# Fitting an antibody to an immunity repressor

The surface this antibody covers on its target, an immunity repressor, is mostly helical, with a few loop residues alongside. It mixes hydrophobic side chains with acidic ones and an arginine.

Target sequence: MTDEPRSLQIAQRLRGFLYDEGVPAIRLAQALGLSQSKIARRMTGTVALSIDELDVIADILGIRFEWLVTGNGPRFRPTTQD

Starting antibody Fv: VH: QVQLQESGPGLVAPSQSLSITCTVSGFSLTDADINWVRQPPGKGLEWLGMIQDDGKTSYNSALKSRLSISKDNSKSQVFLKMNSLHTDDTARYYCAREVKLKLLYWGQGTTVTVSS VL: DIVLTQSPASLSASVGETVTITCRASGNVFNLVAWYQQKQGKSPQLLVYYASRLADGVPSRFSGSGSGTQYSLKINSLQPDDFGSYYCQHSKTDISTFGGGTKLEIK

Folding the sequences together gives this model.
């Protein structure tokens, strides 16, 4: 069996993050303008998260886009010293 | 064109109830989350509660026992009811449509004065 | 409920100055923070959402920043039209709150 598709890897990583941080998936649905069934299909990998959807998710969670997509590097964006 | 319009009683006596109607146009309440916010004269904004597209409600914890939010999707109306009024409930009351977790569209507000 | 504490409560500044308004949350709100401007006698208007994104039509001299429990609204090159009140709001949960507000007066 080859590695899972990128979209499923992203979905699994996102689900793990939401669980660990206590953020309900419904908050992402509301931010993306999606119904509960549509967000559920993305979280299971049935429908791929679009690049624009990933950008919004990364912004609202304060996580790095590269980490969300690839799993590489630190999860969180650096905090500025200002 | 998205619009929200609040309509309320103006003057209400203490201990009575407040009812305000938010009439909306340019969108369907089955696809929208509506928030209620008030502002006492010269003071800041206070979030009161919301009703989601599916009818689920959430309320400001300090006011929850006195608040009720409901809607009629077919009439494009959202209702705020507040019981046991105090003079401190004197404020401008707004309804606002939440779009993707932000209050993008606001009504003009309606002033309610609670006075004996 | 998560409490948002804004500072300062009021400030006066001259046209052309840069000002910063802060919003501190009692718990992590992630970047689910919005900023509103309210001019006297008017309804609030959205300026910033998701902590740092500008709403449509908002001049680029406004900017939002922050993470976790600390958020800021910055206004560069202050204009006469910028006086009024500013409020932060979180939407991390289905129970939202506003900050106490900041009144900005232009000298």

Every structure and effect described here comes from computational prediction, not measurement. H: and L: mark the antibody's heavy and light chains, and target residues have no prefix. Numbering runs sequentially along each chain. Each trial alters the template, meaning the best design so far.

## Trial 1: tyrosine in place of H:Leu101

The tyrosine variant is predicted to perform worse than the template. H:Leu101, in CDR-H3, rests against Arg27, Gln30 and Ala31. Tyrosine yields no reliable pose, perhaps because its ring is too bulky here.

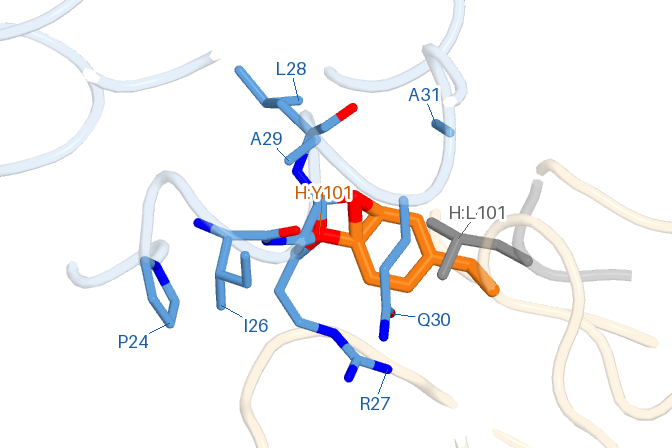
Tyrosine in place of H:Leu101, with the old side chain gray, the new one orange, and target residues including Arg27, Gln30 and Ala31 blue. In every panel, a dashed line is a polar contact in that particular model; the text follows the consensus of the predictions, so the two can differ.

## Trial 2: isoleucine in place of H:Lys100

With isoleucine here, the antibody is expected to bind worse. H:Lys100, also in CDR-H3, touches Ala31, while the variant cannot be placed with confidence. A branched, wholly nonpolar side chain may be a poor substitute for flexible lysine.

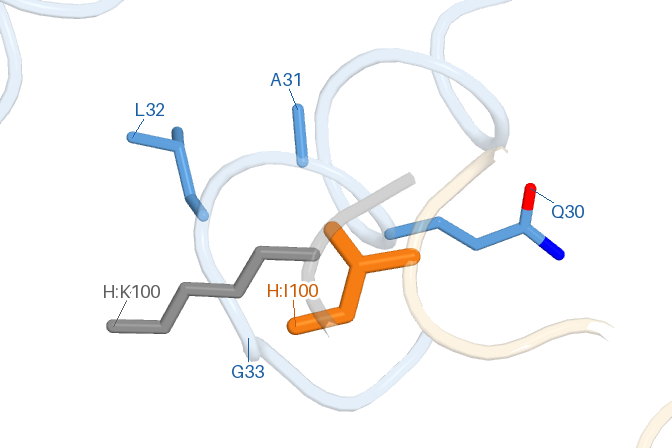
Isoleucine in place of H:Lys100, with Gln30, Ala31, Leu32 and Gly33.

## Trial 3: alanine in place of L:Tyr50

Relative to the template, alanine weakens the modelled interaction. L:Tyr50, in CDR-L2, hydrogen-bonds to the Ala31 backbone and leans on Ile60. The new pose is uncertain, but a methyl group cannot make that bond and offers little packing surface.

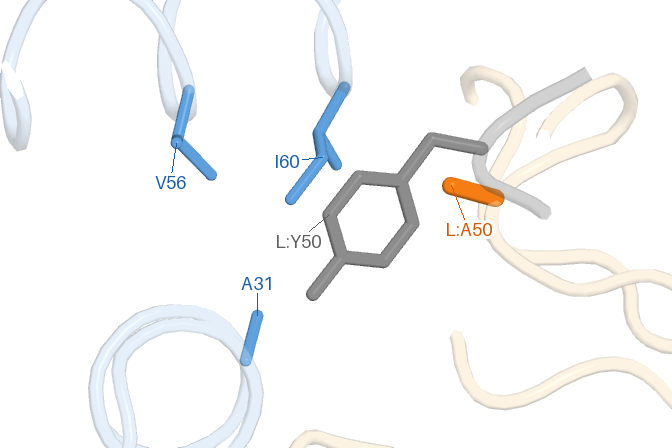
Alanine in place of L:Tyr50, with Ala31, Val56 and Ile60.

## Trial 4: glycine in place of H:Lys100

The glycine variant fares worse than the template in the prediction. The side chain that met Ala31 is gone, and no dependable pose emerges. Lost packing or a floppier loop could be responsible.

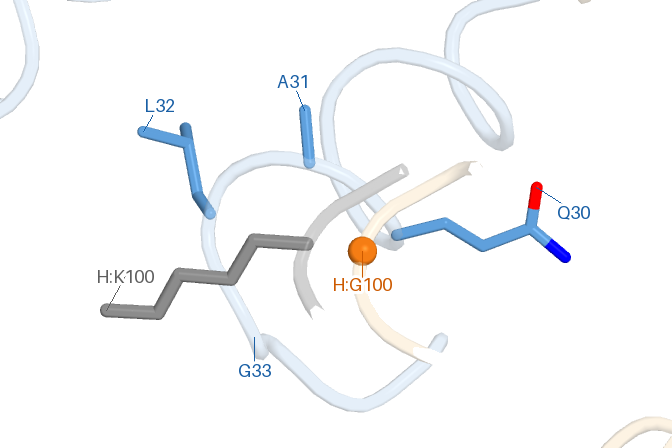
Glycine in place of H:Lys100, with Gln30 through Gly33.

## Trial 5: valine in place of L:Leu32

If valine goes in, predicted binding gets worse. L:Leu32, in CDR-L1, sits against Ile60. Valine is one carbon shorter and may not reach, though the variant's placement is too uncertain to tell.

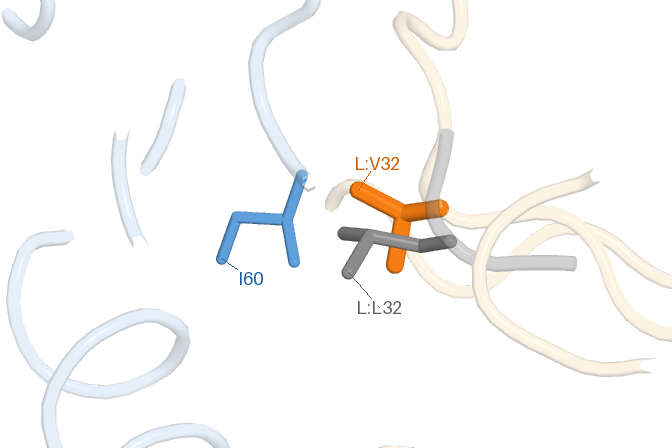
Valine in place of L:Leu32, with Ile60.

## Trial 6: lysines in place of L:Tyr50 and L:Arg53

Together, the two lysines make the computed interaction weaker. In the template, L:Tyr50 meets Ala31 and Ile60, while L:Arg53 forms salt bridges with Asp55 and Asp59. The variant has no trustworthy pose, and neither swap can be blamed separately.

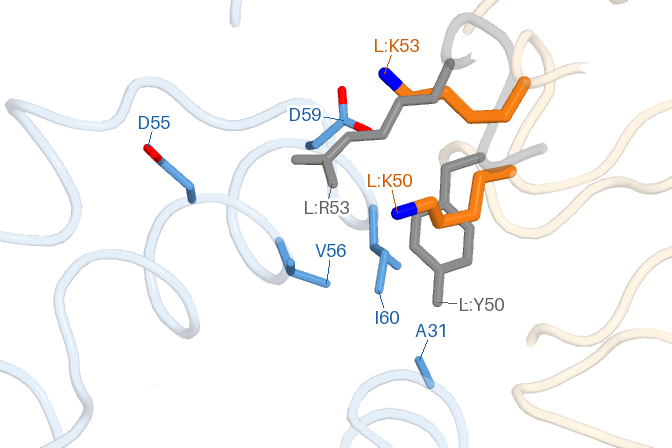
Lysines in place of L:Tyr50 and L:Arg53, with Ala31, Asp55, Asp59 and Ile60.

## Trial 7: tryptophan in place of L:Phe30

The tryptophan variant is predicted to perform far better than the template. L:Phe30, in CDR-L1, lies against Phe17, Glu21, Val23 and Leu61. Tryptophan keeps these partners and adds Pro24. Elsewhere, L:Leu32 now reaches Arg27, and L:Tyr50 settles against Ala31. The larger ring probably covers this mostly hydrophobic patch more fully. L:Trp30 joins the template.

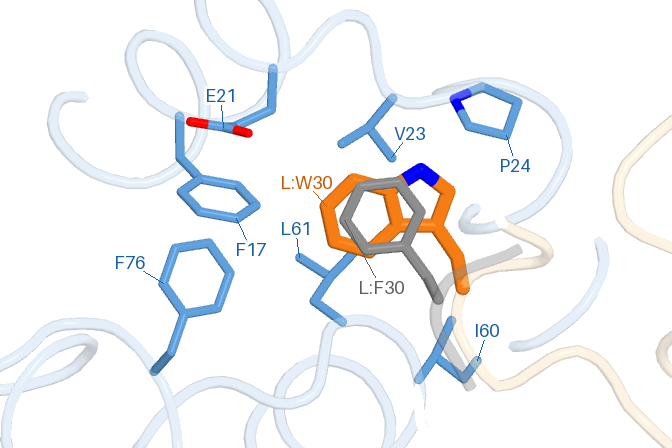
Tryptophan in place of L:Phe30, with Phe17, Glu21, Val23, Pro24 and Leu61.

## Trial 8: phenylalanine in place of L:Asn31

With this swap, the antibody is expected to bind far worse. L:Asn31 hydrogen-bonds to the Asp59 backbone and touches Ile60. Phenylalanine leaves the pose unresolved, plausibly because it adds bulk and has no polar group to make that bond.

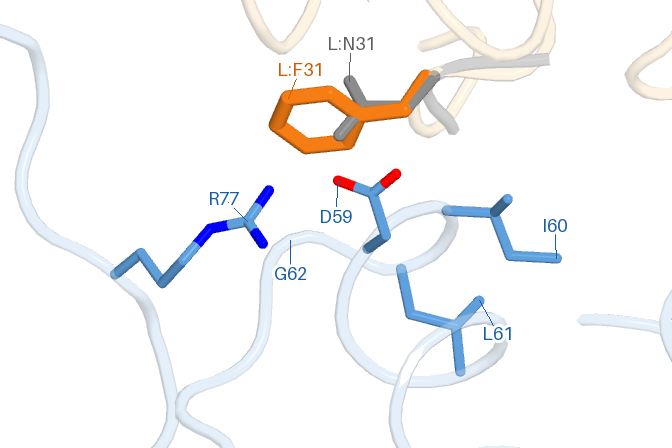
Phenylalanine in place of L:Asn31, with Asp59, Ile60, Leu61 and Gly62.

## Trial 9: asparagine in place of H:Lys100

Compared with the template, asparagine makes the modelled interaction much weaker. The lysine at this stage touches Ala31 and Gly33. Asparagine keeps Ala31 and hydrogen-bonds to its backbone, but loses Gly33. The pose also shifts, and L:Leu32 leaves Arg27. The shorter side chain may make its bond at the expense of the wider fit.

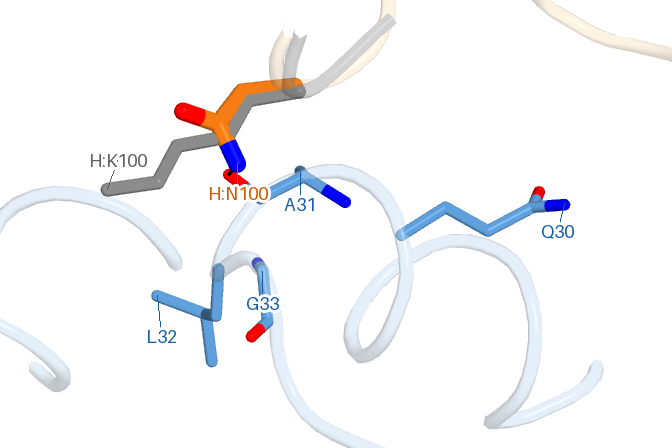
Asparagine in place of H:Lys100, with Gln30 through Gly33.

## Trial 10: phenylalanine in place of H:Leu101

The phenylalanine variant does far worse than the template in the prediction. Leucine's packing against Arg27, Gln30 and Ala31 gives way to an uncertain pose. Taken with the tyrosine result, this suggests that aromatic rings fit poorly here.

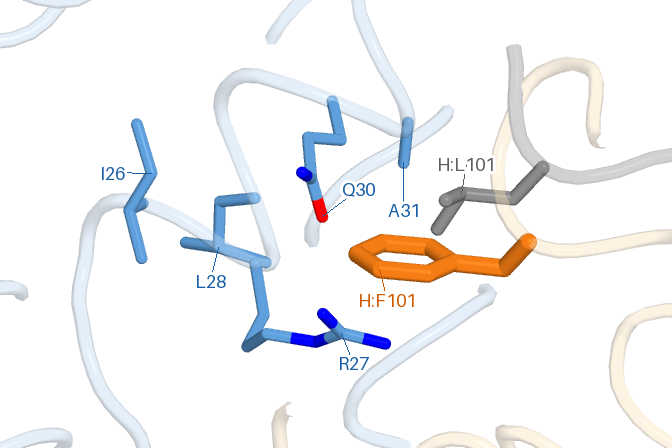
Phenylalanine in place of H:Leu101, with Arg27, Gln30 and Ala31.

## Trial 11: phenylalanine in place of L:Lys92

If this swap is made, predicted binding improves. L:Lys92, in CDR-L3, rests on Pro24. Phenylalanine keeps that contact, and its backbone hydrogen-bonds to Arg27. H:Lys100 also gains contact with the target's Leu32, and L:Asn31 bonds to the Ile60 backbone. A ring may suit proline's nonpolar surface, and removing a positive charge near Arg27 may help too. L:Phe92 is carried forward.

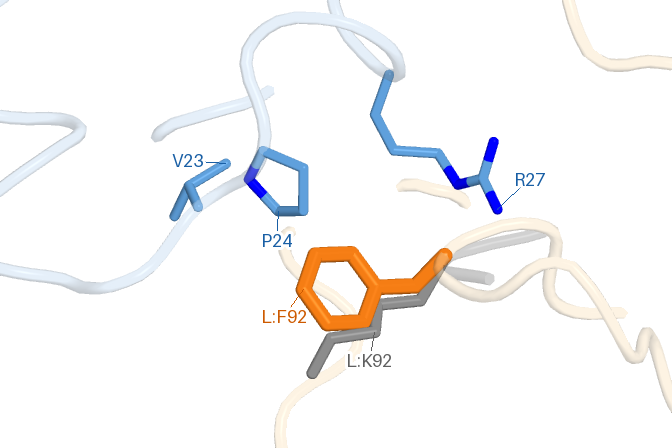
Phenylalanine in place of L:Lys92, with Val23, Pro24 and Arg27.

## Trial 12: valine in place of H:Leu101, tyrosine in place of L:Phe92

Relative to the template, this pair weakens the computed interaction. Valine retains leucine's partners, but tyrosine loses the backbone bond to Arg27 and only grazes Gly22, Val23, Pro24 and Arg27. A salt bridge from L:Asp94 to Arg27 also disappears. The losses cluster in CDR-L3, although either swap could contribute.

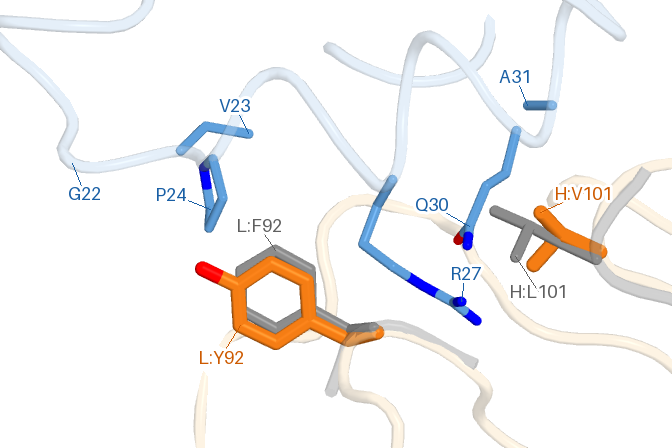
Valine in place of H:Leu101 and tyrosine in place of L:Phe92, with Pro24, Arg27, Gln30 and Ala31.

## Trial 13: lysine in place of L:Arg53, tyrosine in place of L:Phe92

This variant is predicted to perform far worse than the template. Lysine preserves arginine's salt bridge to Asp59 but loses its contact with Val56. Tyrosine this time keeps both the Pro24 packing and the backbone bond to Arg27. Such modest changes do not explain so large a drop.

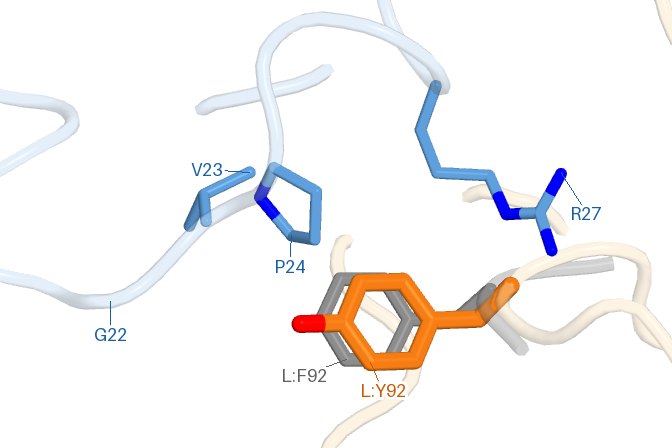
Tyrosine in place of L:Phe92, with Gly22, Val23, Pro24 and Arg27.

## Trial 14: leucine in place of L:Tyr50

With leucine here, the antibody is expected to bind far worse. Tyrosine spans Ala31, Val56 and Ile60 while bonding to the Ala31 backbone, whereas leucine reaches only Ile60. As with alanine, a nonpolar side chain seems unable to replace the ring and its hydroxyl.

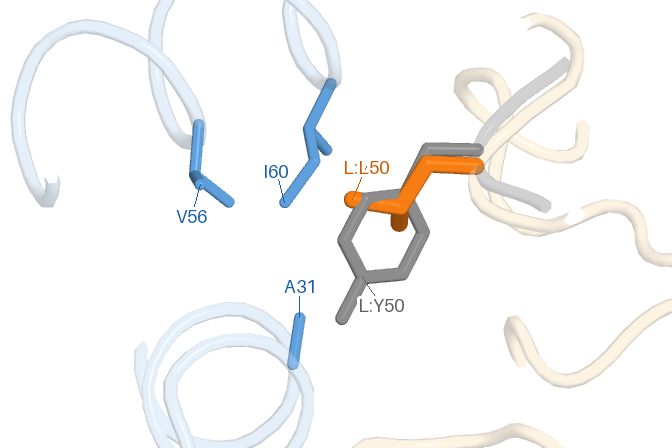
Leucine in place of L:Tyr50, with Ala31, Val56 and Ile60.

## Trial 15: tyrosine in place of L:Trp30, proline in place of L:Thr93

These swaps make the modelled interaction much weaker than the template's. Tyrosine gains hydrogen bonds to Glu21 but gives up Phe17. Proline keeps threonine's backbone bond to Arg27 and adds contact with Pro24.

Other contacts rearrange: L:Phe92 gains Val23, for example, while H:Lys100 loses the target's Leu32 and L:Arg53 loses Val56. The new polar bonds may not repay the lost packing, but the two swaps cannot be judged apart.

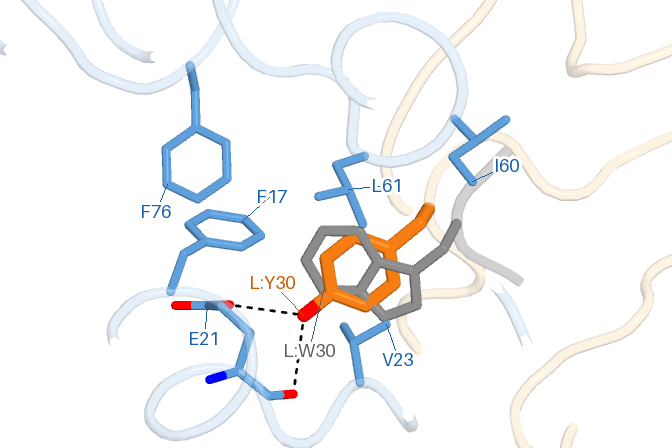
Tyrosine in place of L:Trp30, with Phe17, Glu21, Val23 and Leu61.

## Trial 16: asparagine in place of H:Asp33, glutamine in place of H:Lys100

The double variant outperforms the template in the prediction. Glutamine keeps lysine's contacts with Ala31, Leu32 and Gly33 and adds a hydrogen bond to the Ala31 backbone. Being longer than the asparagine of trial 9, it may make that bond without disturbing the fit. Neither H:Asp33 nor H:Asn33, in CDR-H1, touches the target steadily, but an indirect effect remains possible. Both swaps enter the template.

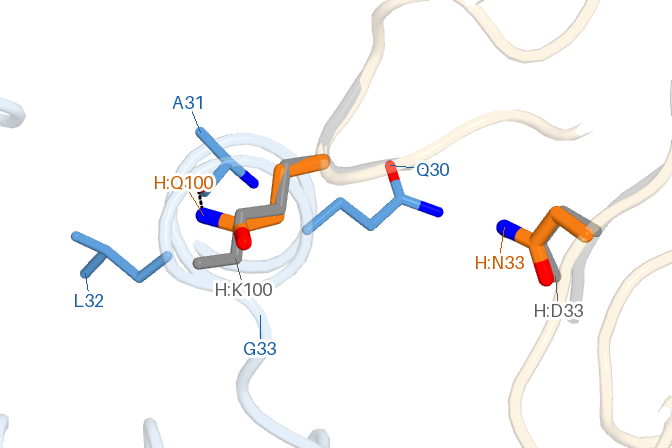
Glutamine in place of H:Lys100 and asparagine in place of H:Asp33, with Gln30 through Gly33.

## Trial 17: phenylalanine in place of L:Arg53, valine in place of L:Ser91

If both swaps are made, predicted binding is far worse. Phenylalanine touches Asp59 but loses arginine's salt bridge and Val56 contact. Valine's backbone bonds to Arg27, which serine only brushes, and L:Trp30 gains Phe76, but L:Asp94 loses its bridge to Arg27. The missing charge pairs plausibly outweigh the gains, and the template stands.

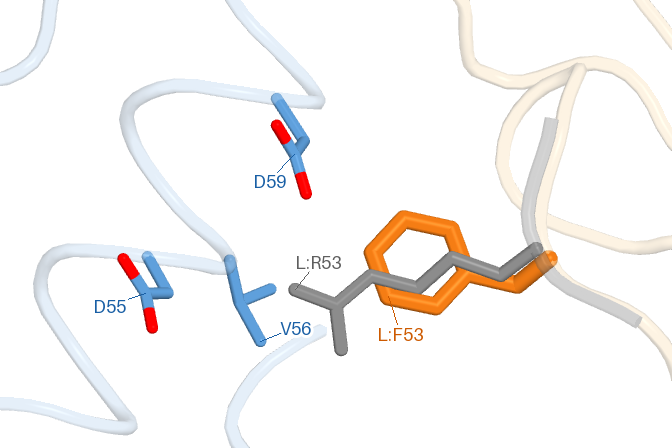
Phenylalanine in place of L:Arg53, with Asp55, Val56 and Asp59.

## The final design

The best design comes from trial 16 and carries L:Trp30, L:Phe92, H:Asn33 and H:Gln100. It is predicted to bind far better than the starting antibody, with a confidently modelled interface.

Final sequence: VH: QVQLQESGPGLVAPSQSLSITCTVSGFSLTDANINWVRQPPGKGLEWLGMIQDDGKTSYNSALKSRLSISKDNSKSQVFLKMNSLHTDDTARYYCAREVQLKLLYWGQGTTVTVSS VL: DIVLTQSPASLSASVGETVTITCRASGNVWNLVAWYQQKQGKSPQLLVYYASRLADGVPSRFSGSGSGTQYSLKINSLQPDDFGSYYCQHSFTDISTFGGGTKLEIK

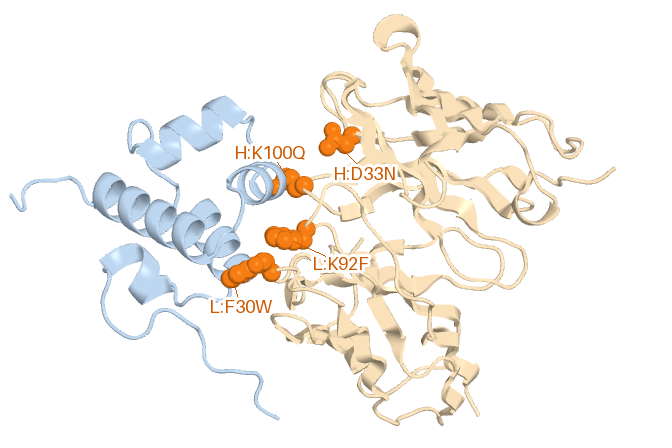
The whole final complex, with the target pale blue, the antibody pale orange, and side chains that differ from the start as orange spheres.

## What this target wants

The predictions favor aromatic rings at three light-chain sites: L:Trp30 over Phe17, Val23 and Leu61, L:Phe92 against Pro24 and Arg27, and L:Tyr50 across Ala31, Val56 and Ile60. They favor leucines at H:101, beside Gln30 and Ala31, and at L:32, against Arg27 and Ile60.

Polar contacts complete the fit. L:Asn31 bonds to the backbone of Asp59 and Ile60, while L:Tyr50 and H:Gln100 bond to that of Ala31. H:100 appears to need a long side chain with a polar tip, though glutamine is tested only alongside H:Asn33. L:Arg53 pairs with Asp59, and both L:Asp94 and the CDR-L3 backbone hold Arg27.

The predictions argue against aromatic rings at H:101 or L:31, short or nonpolar side chains at H:100, and smaller ones at L:32 or L:50. Replacing L:Arg53, or putting tyrosine at L:30 or L:92, also looks unfavorable, although that evidence comes only from paired swaps.